Researcher: The target is a DUF2845 domain-containing protein: MNRRVSALLLCLSLDALHAEASSTYRCNSRLVSLDATTAEVRSKCGEPASSSMAGYKEIIDEYGYRQEVPVEEWVYGPNHGMLHFLRFEGSRLRQIDSQRGN

The starting minibinder is: SEEARRRIEEVARRFRALAREARRVMRRVARVSEDPEAVRRARRYLEQMIASFRETLEKYASGGSSPEVILAILQRKLRYLREFLAEVRREFLQ

The predicted pose of the binder on its target:
């Protein structure tokens, strides 16, 4: 057995657990999920504590052409000591990270 | 904490230096690029990053958030500016 294959399988298990925990963000009684728009997130969760351009990313559009979209990061919290970083590519939520604020 | 405040000042110094470098690089890119819309867009992104960093520092100065929270946010903004500049060099100057 190749040890690299075994390590890959273990990483996939760990990633699945963390990815499942980071696929939604709760703001009070509302939920936003990956692929939510900036408009939906702002409507449900209000204005972020901080927002910034986080760069840009090249994507392939539906016609097969390369396109450049802005990457934005919004910060919510602290909530119970946690900061939440919502990363948008274009207007779509692609990643949610949480980090202790202290 | 005192350590977080010290780190905030260090991050701010590094960000300001990198922002000056990024503005110099954008001027060079503007002289050589054959795609003026891409250059305008990149310059707009840069100025938005700078303004966002300044806004976070102003919130810190007004006492609205703990130094540890502000530091975490500023460190991400510094990382993003560093990544942005590397991508600009790769796209326009390689």
């Amino acid at each position: 057995m190749n040890r690299r294959v075994s390590a890959l399988l273990l990483c996939l298990s760990l990633d699945a657990l963390h990815a499942e925990a980071s696929s939604t963000y709760r703001c009070n009684s509302r939920l936003v999920s990956l692929d939510a728009t900036t408009a939906e997130v702002r409507s449900k969760c209000g204005e972020p504590a901080s927002s910034s351009m986080a760069g840009y990313k090249e994507i392939i559009d539906e016609y097969g052409y390369r396109q450049e979209v802005p990457v934005e990061e919004w910060v919510y919290g602290p909530n119970h000591g946690m900061l939440h970083f919502l990363r948008f590519e274009g207007s779509r939520l692609r990643q949610i990270d949480s980090q202790r604020g202290n | 904490s005192e350590e977080a405040r010290r780190r905030i000042e260090e991050v701010a110094r590094r960000f300001r230096a990198l922002a000056r470098e990024a503005r110099r690089v954008m001027r060079r890119v503007a002289r050589v690029s054959e795609d003026p819309e891409a250059v305008r867009r990149a310059r707009r992104y840069l100025e938005q990053m700078i303004a966002s960093f300044r806004e976070t520092l102003e919130k810190y100065a007004s006492g609205g958030s703990s130094p540890e929270v502000i530091l975490a946010i500023l460190q991400r903004k510094l990382r993003y500016l560093r990544e942005f500049l590397a991508e600009v060099r790769r796209e326009f100057l390689q």

Modeller: Every structure and binding outcome here is a model's prediction, not an experimental measurement.

Researcher: The first trial puts asparagine in place of Arg76, in the binder's third helix. What happens?

Modeller: Predicted binding is about the same, so the starting design remains the parent, the best so far on which each trial builds. Asparagine still rests against target Phe85 but loses arginine's salt bridges to target Glu73 and Asp97. The binder shifts, its Arg41 switching from target Glu68 to Glu58 while its Arg44 takes up Glu68, which may compensate.

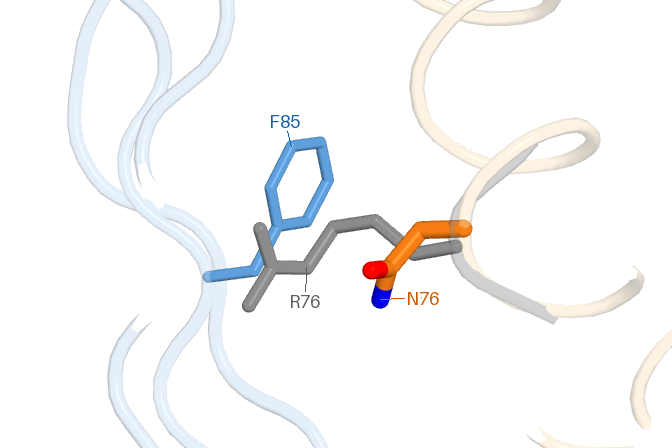
Asparagine (orange) in place of Arg76 (gray, from the overlaid parent), with target Phe85 (blue). Dashes in these pictures mark polar contacts in a single prediction; only those that persist from model to model count as bonds in the text.

Researcher: What about leucine in place of Lys77 and arginine in place of Tyr80, in the same helix?

Modeller: The pair is predicted to bind worse and is dropped. Leucine cannot make lysine's hydrogen bonds to target Ser50 and Ser52. Tyrosine lies against target Ala54 and hydrogen-bonds to Glu73, whereas arginine brings a positive charge near target Arg87. The binder moves, and either replacement could be responsible.

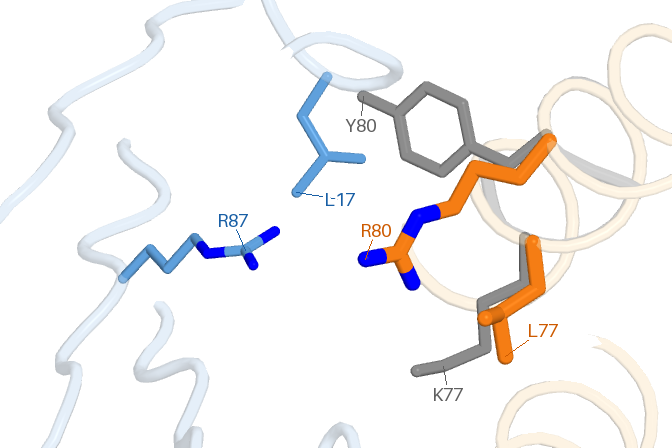
Leucine in place of Lys77 and arginine in place of Tyr80, with target Leu17 and Arg87.

Researcher: And arginine in place of Tyr80 alone?

Modeller: That is also expected to hurt, so the parent stays. Arginine forms salt bridges with target Asp15 and Glu73, but again sits near target Arg87, and binder Tyr45 comes away from target Met53 and Tyr56. Repulsion and lost packing plausibly outweigh the new charge pairs.

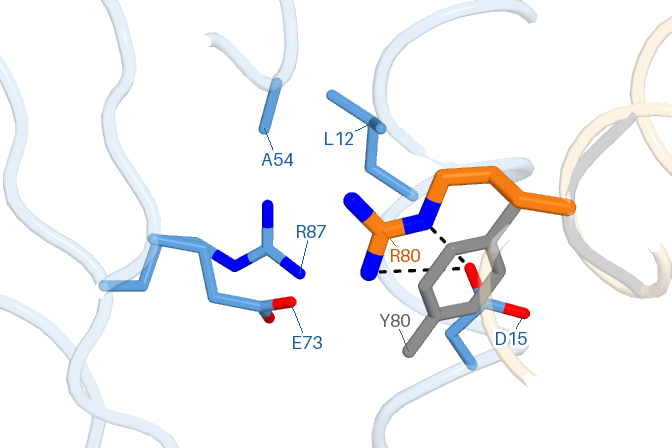
Arginine in place of Tyr80, with target Asp15, Ala54, Glu73 and Arg87.

Researcher: How does aspartate in place of Tyr80 fare?

Modeller: It is expected to enhance affinity, and this design becomes the parent. Aspartate keeps the contact with target Ala54 and trades the hydrogen bond to Glu73 for a salt bridge with target Arg87. That pairing seems to offset having like charges close together: the aspartate near target Glu73, and binder Arg79 near target Arg87.

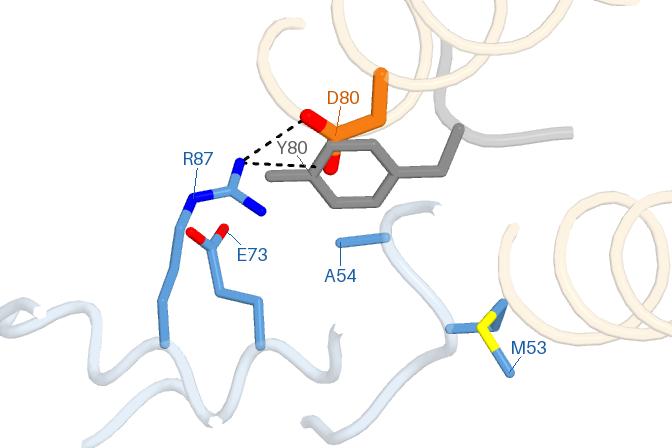
Aspartate in place of Tyr80, with target Met53, Ala54, Glu73 and Arg87.

Researcher: Next is phenylalanine in place of Tyr45 in the second helix, with glycine in place of Glu91 in the third.

Modeller: This scores below the parent and is set aside. The ring at position 45 slides from target Met53 and Tyr56 to Ala54, Gly55 and Tyr56, while binder Met49 and Lys59 lose contacts. Glycine removes glutamate's hydrogen bond to target Tyr56 and generally makes helices less stable. The two effects cannot be separated here.

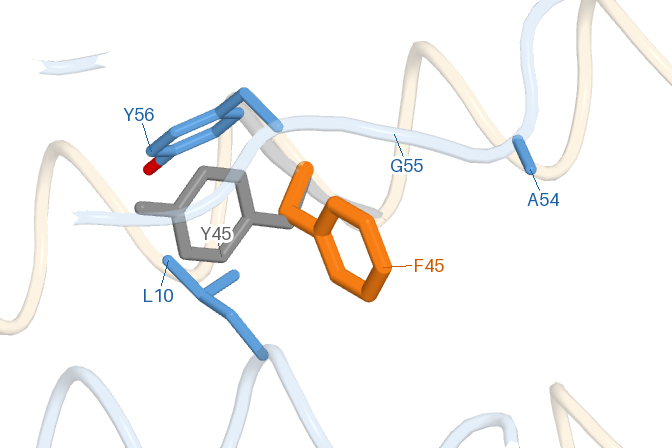
Phenylalanine in place of Tyr45, with target Ala54, Gly55 and Tyr56.

Researcher: What does phenylalanine in place of Lys77 do?

Modeller: The design is far less likely to bind, by the model, so lysine stays. Its hydrogen bond to target Ser52 gives way to a ring that only grazes that serine, and binder Tyr45 and Met49 shift off target Met53. This polar spot appears to prefer a flexible hydrogen-bond donor, which fits the earlier pair containing leucine too.

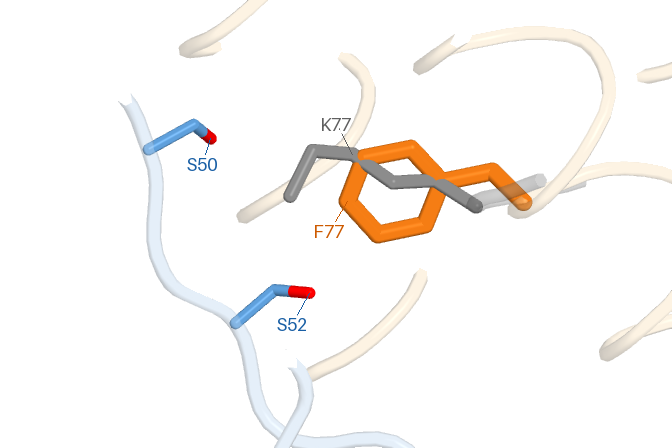
Phenylalanine in place of Lys77, with target Ser50 and Ser52.

Researcher: And serine in place of Arg76?

Modeller: It is expected to hurt badly and is discarded. In the parent, arginine lies against target Phe85 and forms salt bridges with Glu73 and Asp97. Serine is short and uncharged, but the model cannot place this variant reliably, so its contacts are unknown. Since asparagine is tolerated in the starting design, lost charge may not be the whole explanation.

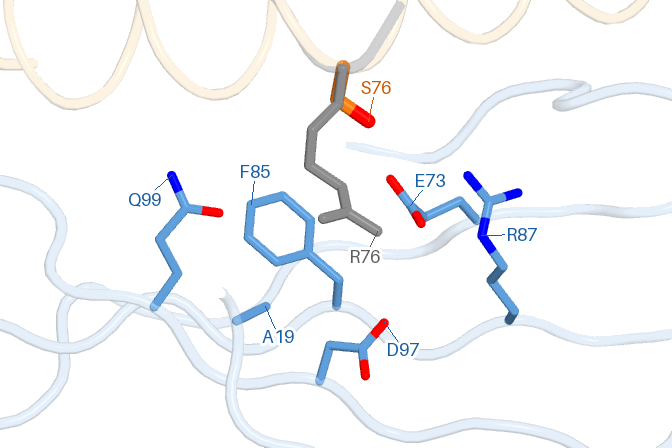
Serine in place of Arg76, overlaid on the parent's pose, with target Glu73, Phe85, Arg87 and Asp97.

Researcher: What comes of threonine in place of Gln48 and glutamine in place of Thr56, both in the second helix?

Modeller: Together they are predicted to bind far better, and both pass into the new parent. Gln48 touches target Met53, while threonine there touches both Met53 and Tyr56. Thr56 has no lasting contact, but the longer glutamine hydrogen-bonds to target Ser50 and the Ser51 backbone, and rests on target Ser52.

As the binder resettles, its Arg44 pairs with target Glu68 and its own Ser52 bonds to the target's Met53 backbone, though its Tyr45 and Met49 leave Met53. The added hydrogen bonds along this strand probably matter, but this trial isolates neither replacement.

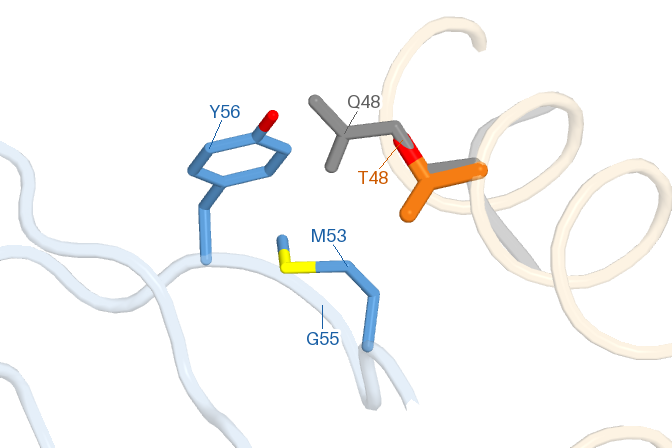
Threonine in place of Gln48, with target Met53, Gly55 and Tyr56.

Researcher: Then glutamate in place of Thr48?

Modeller: That is expected to reduce affinity sharply, and threonine is retained. Glutamate still touches target Tyr56 but loses Met53, and the binder moves enough to break the hydrogen bonds from its Gln56 to target Ser50 and Ser51. A longer, charged side chain seems poorly suited to this largely nonpolar patch.

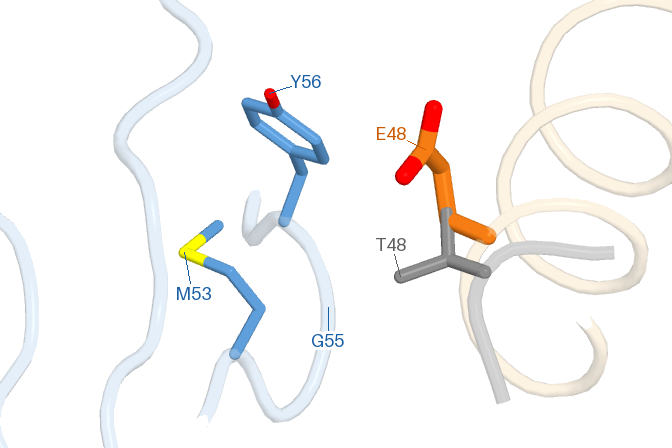
Glutamate in place of Thr48, with target Met53, Gly55 and Tyr56.

Researcher: How about glutamine in place of Arg41 and leucine in place of Arg44, earlier in that helix?

Modeller: The pair scores far below the parent, and neither is kept. Arg41 only brushes target Glu58 and Glu68, and glutamine settles against Glu68. Leucine preserves Arg44's packing against target Tyr56 but cannot form its salt bridge to Glu68. That loss is a likely cause, although the replacement at position 41 may contribute.

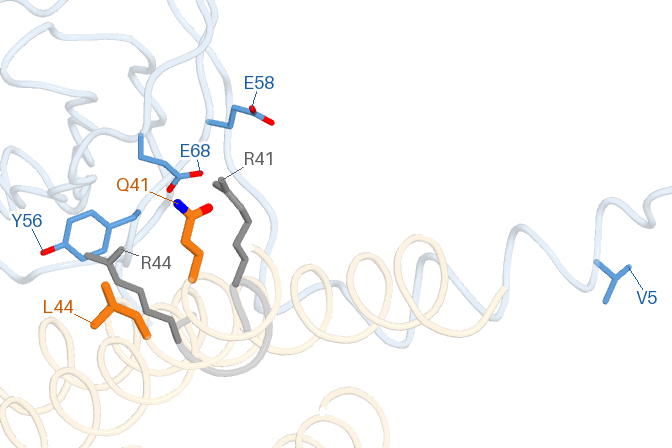
Glutamine in place of Arg41 and leucine in place of Arg44, with target Tyr56, Glu58 and Glu68.

Researcher: What about tyrosine in place of Glu87, in the third helix?

Modeller: Predicted binding hardly changes, and the parent stands. Neither side chain makes steady contact with the target, so the added ring apparently finds nothing to hold.

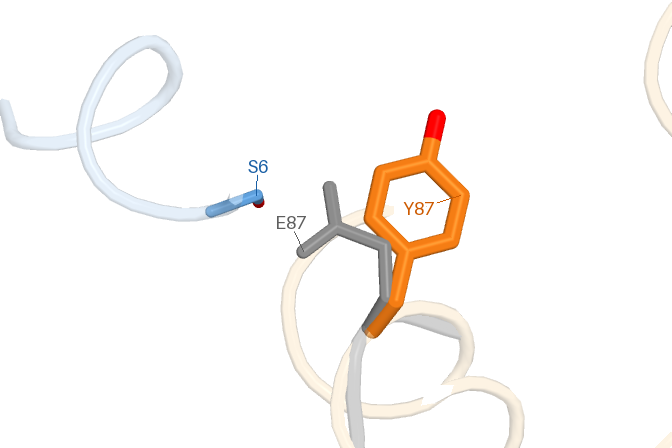
Tyrosine in place of Glu87, with target Ser6.

Researcher: And glutamate in place of Gln56?

Modeller: It is predicted to bind far worse, so glutamine stays. Glutamate has nearly the same shape and still lies against target Ser52, but the hydrogen bonds to target Ser50 and the Ser51 backbone disappear, and the pose changes. Glutamine's amide can donate hydrogen bonds, whereas a carboxylate only accepts them, which suggests that this site needs a donor with enough reach.

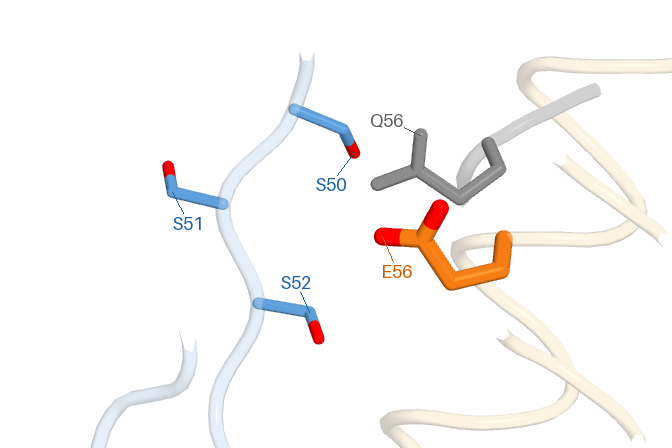
Glutamate in place of Gln56, with target Ser50, Ser51 and Ser52.

Researcher: What happens with leucine in place of Ala42, in the second helix?

Modeller: The variant scores about level with the parent and is not adopted. Neither alanine nor leucine engages the target consistently, so the extra hydrophobic bulk seems to add nothing to the interface.

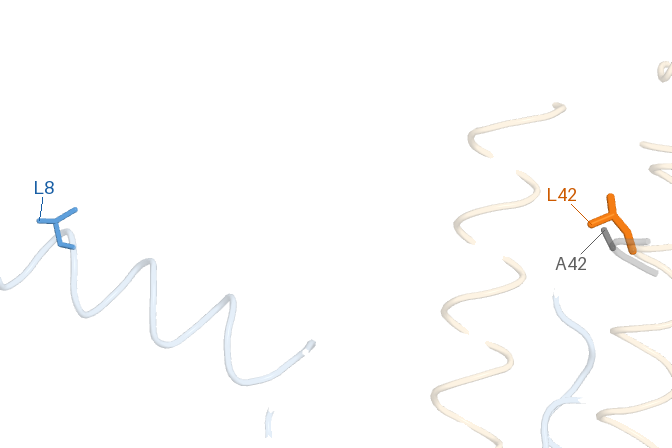
Leucine in place of Ala42, with target Leu8.

Researcher: Now leucine in place of Asp35, in a binder loop, with lysine in place of Arg76?

Modeller: This is expected to hurt greatly, and both are dropped. Position 35 has no stable target contact either way. Lysine keeps the contact with target Phe85 and the salt bridge to Glu73 but loses Asp97, and binder Thr48 slips off target Met53 and Tyr56. Arginine's broad charged group may span both acids better in this parent, though an indirect effect of the loop replacement remains possible.

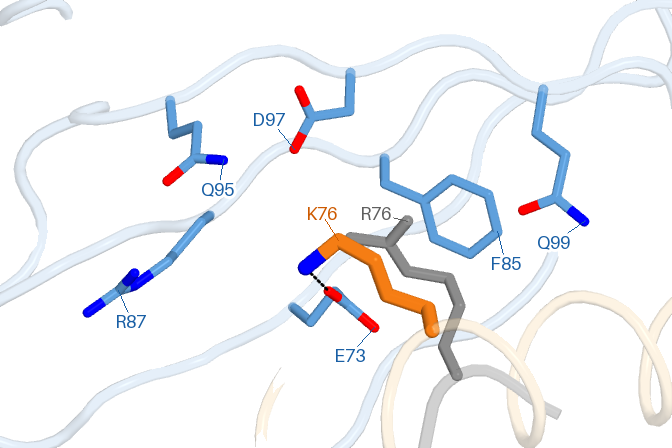
Lysine in place of Arg76, with target Glu73, Phe85, Arg87 and Asp97.

Researcher: What about tyrosine in place of Asp80, restoring the starting residue?

Modeller: It is about as likely to bind, by the model, so aspartate remains. The binder shifts, exchanging the salt bridge with target Arg87 for packing and a hydrogen bond with target Glu73. Binder Lys59 and Ser65 also gain hydrogen bonds, to target Ser50 and the Ala49 backbone respectively. Aspartate's earlier advantage seems to depend on the rest of the interface.

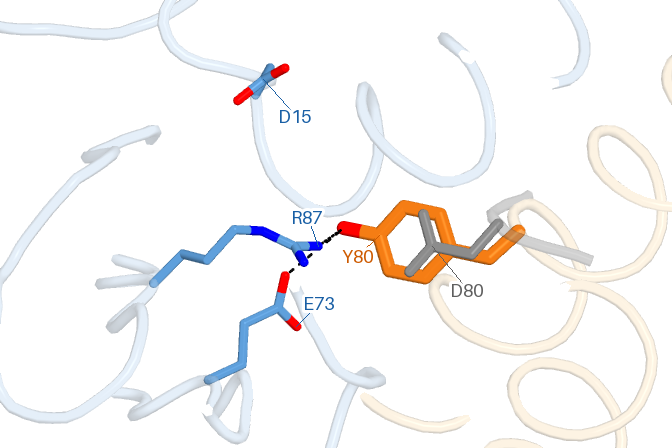
Tyrosine in place of Asp80, with target Asp15, Glu73 and Arg87.

Researcher: And arginine in place of Glu91, in the third helix?

Modeller: Expected affinity is essentially unchanged, and the parent is kept. Glu91 hydrogen-bonds to target Tyr56 in the starting design but has no regular partner in this parent. Arginine finds none either, which may be why reversing the charge matters so little.

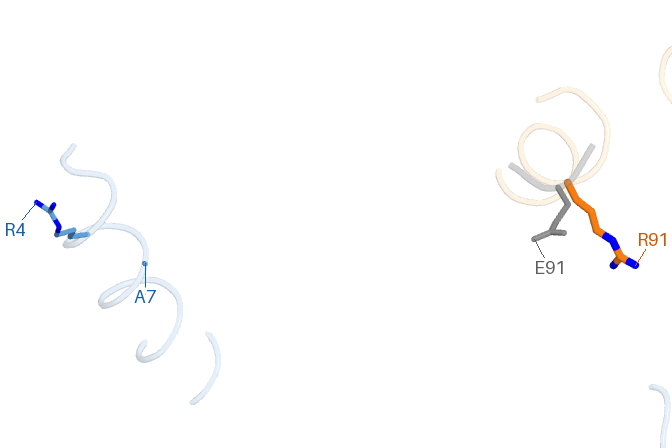
Arginine in place of Glu91, with target Arg4 and Ala7.

Researcher: How does valine in place of Ser65, in a binder loop, fare?

Modeller: It is expected to help and is carried forward. Both serine and valine only skim target Ala49 and Ser50, and binder Arg76 loses its packing against target Glu73 while keeping the salt bridge. The contacts do not explain the gain.

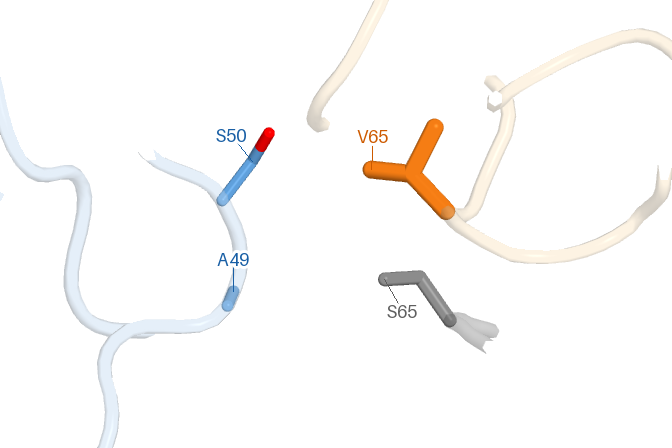
Valine in place of Ser65, with target Ala49 and Ser50.

Researcher: What about phenylalanine in place of Ile50, in the second helix?

Modeller: It is predicted to bind about equally well, so isoleucine stays. Neither residue holds a contact with the target. Binder Val65 now rests against target Ser50, with no evident benefit.

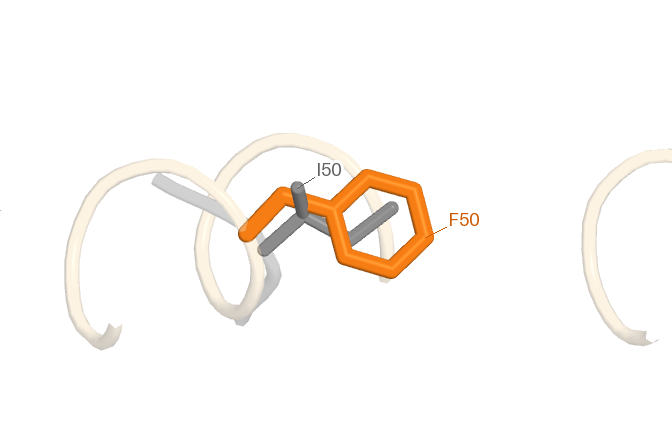
Phenylalanine in place of Ile50, with no target residue near enough to be drawn.

Researcher: Which design is best overall?

Modeller: The one with threonine in place of Gln48, glutamine in place of Thr56, valine in place of Ser65 and aspartate in place of Tyr80. It is predicted to bind far better than the starting design, and its interface is modelled with confidence.

Its sequence is: SEEARRRIEEVARRFRALAREARRVMRRVARVSEDPEAVRRARRYLETMIASFREQLEKYASGGVSPEVILAILQRKLRDLREFLAEVRREFLQ

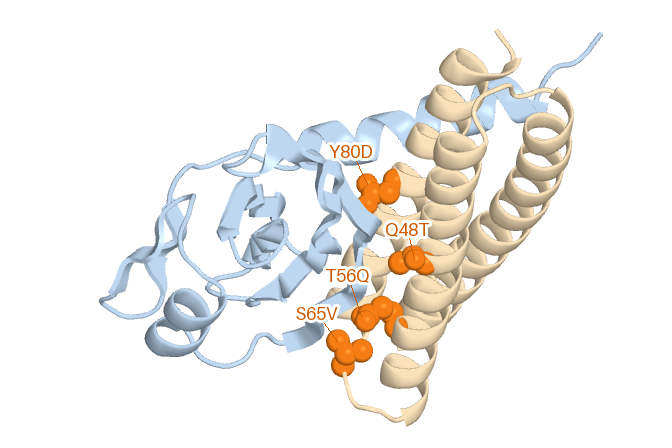
The whole final complex, with the target pale blue, the binder pale orange and the side chains that differ from the start as orange spheres.

Researcher: So what does this target want from a binder?

Modeller: The predictions favor two helices lying against the target's strands. On the binder's second helix, they favor glutamine at 56 to hydrogen-bond with target Ser50 and Ser51, and a compact, uncharged threonine at 48 against target Met53 and Tyr56. Arginine at 44, paired with target Glu68, probably matters too, while binder Ser52 and Lys59 add hydrogen bonds to the target's backbone.

On the third helix, they favor arginine at 76 to reach target Glu73, Asp97 and Phe85, and lysine at 77 to bond with target Ser52. Position 80 takes either aspartate facing target Arg87 or tyrosine facing target Glu73. Valine is preferred at loop position 65, for unclear reasons.

They weigh against glutamate at 48 or 56, serine at 76, a bulky hydrophobic residue at 77 and arginine at 80. Leucine at 44 and lysine at 76 also look unfavorable, though each appears only alongside another replacement. The replacements at 42, 50, 87 and 91 that neither make nor break a target contact of their own offer no predicted gain.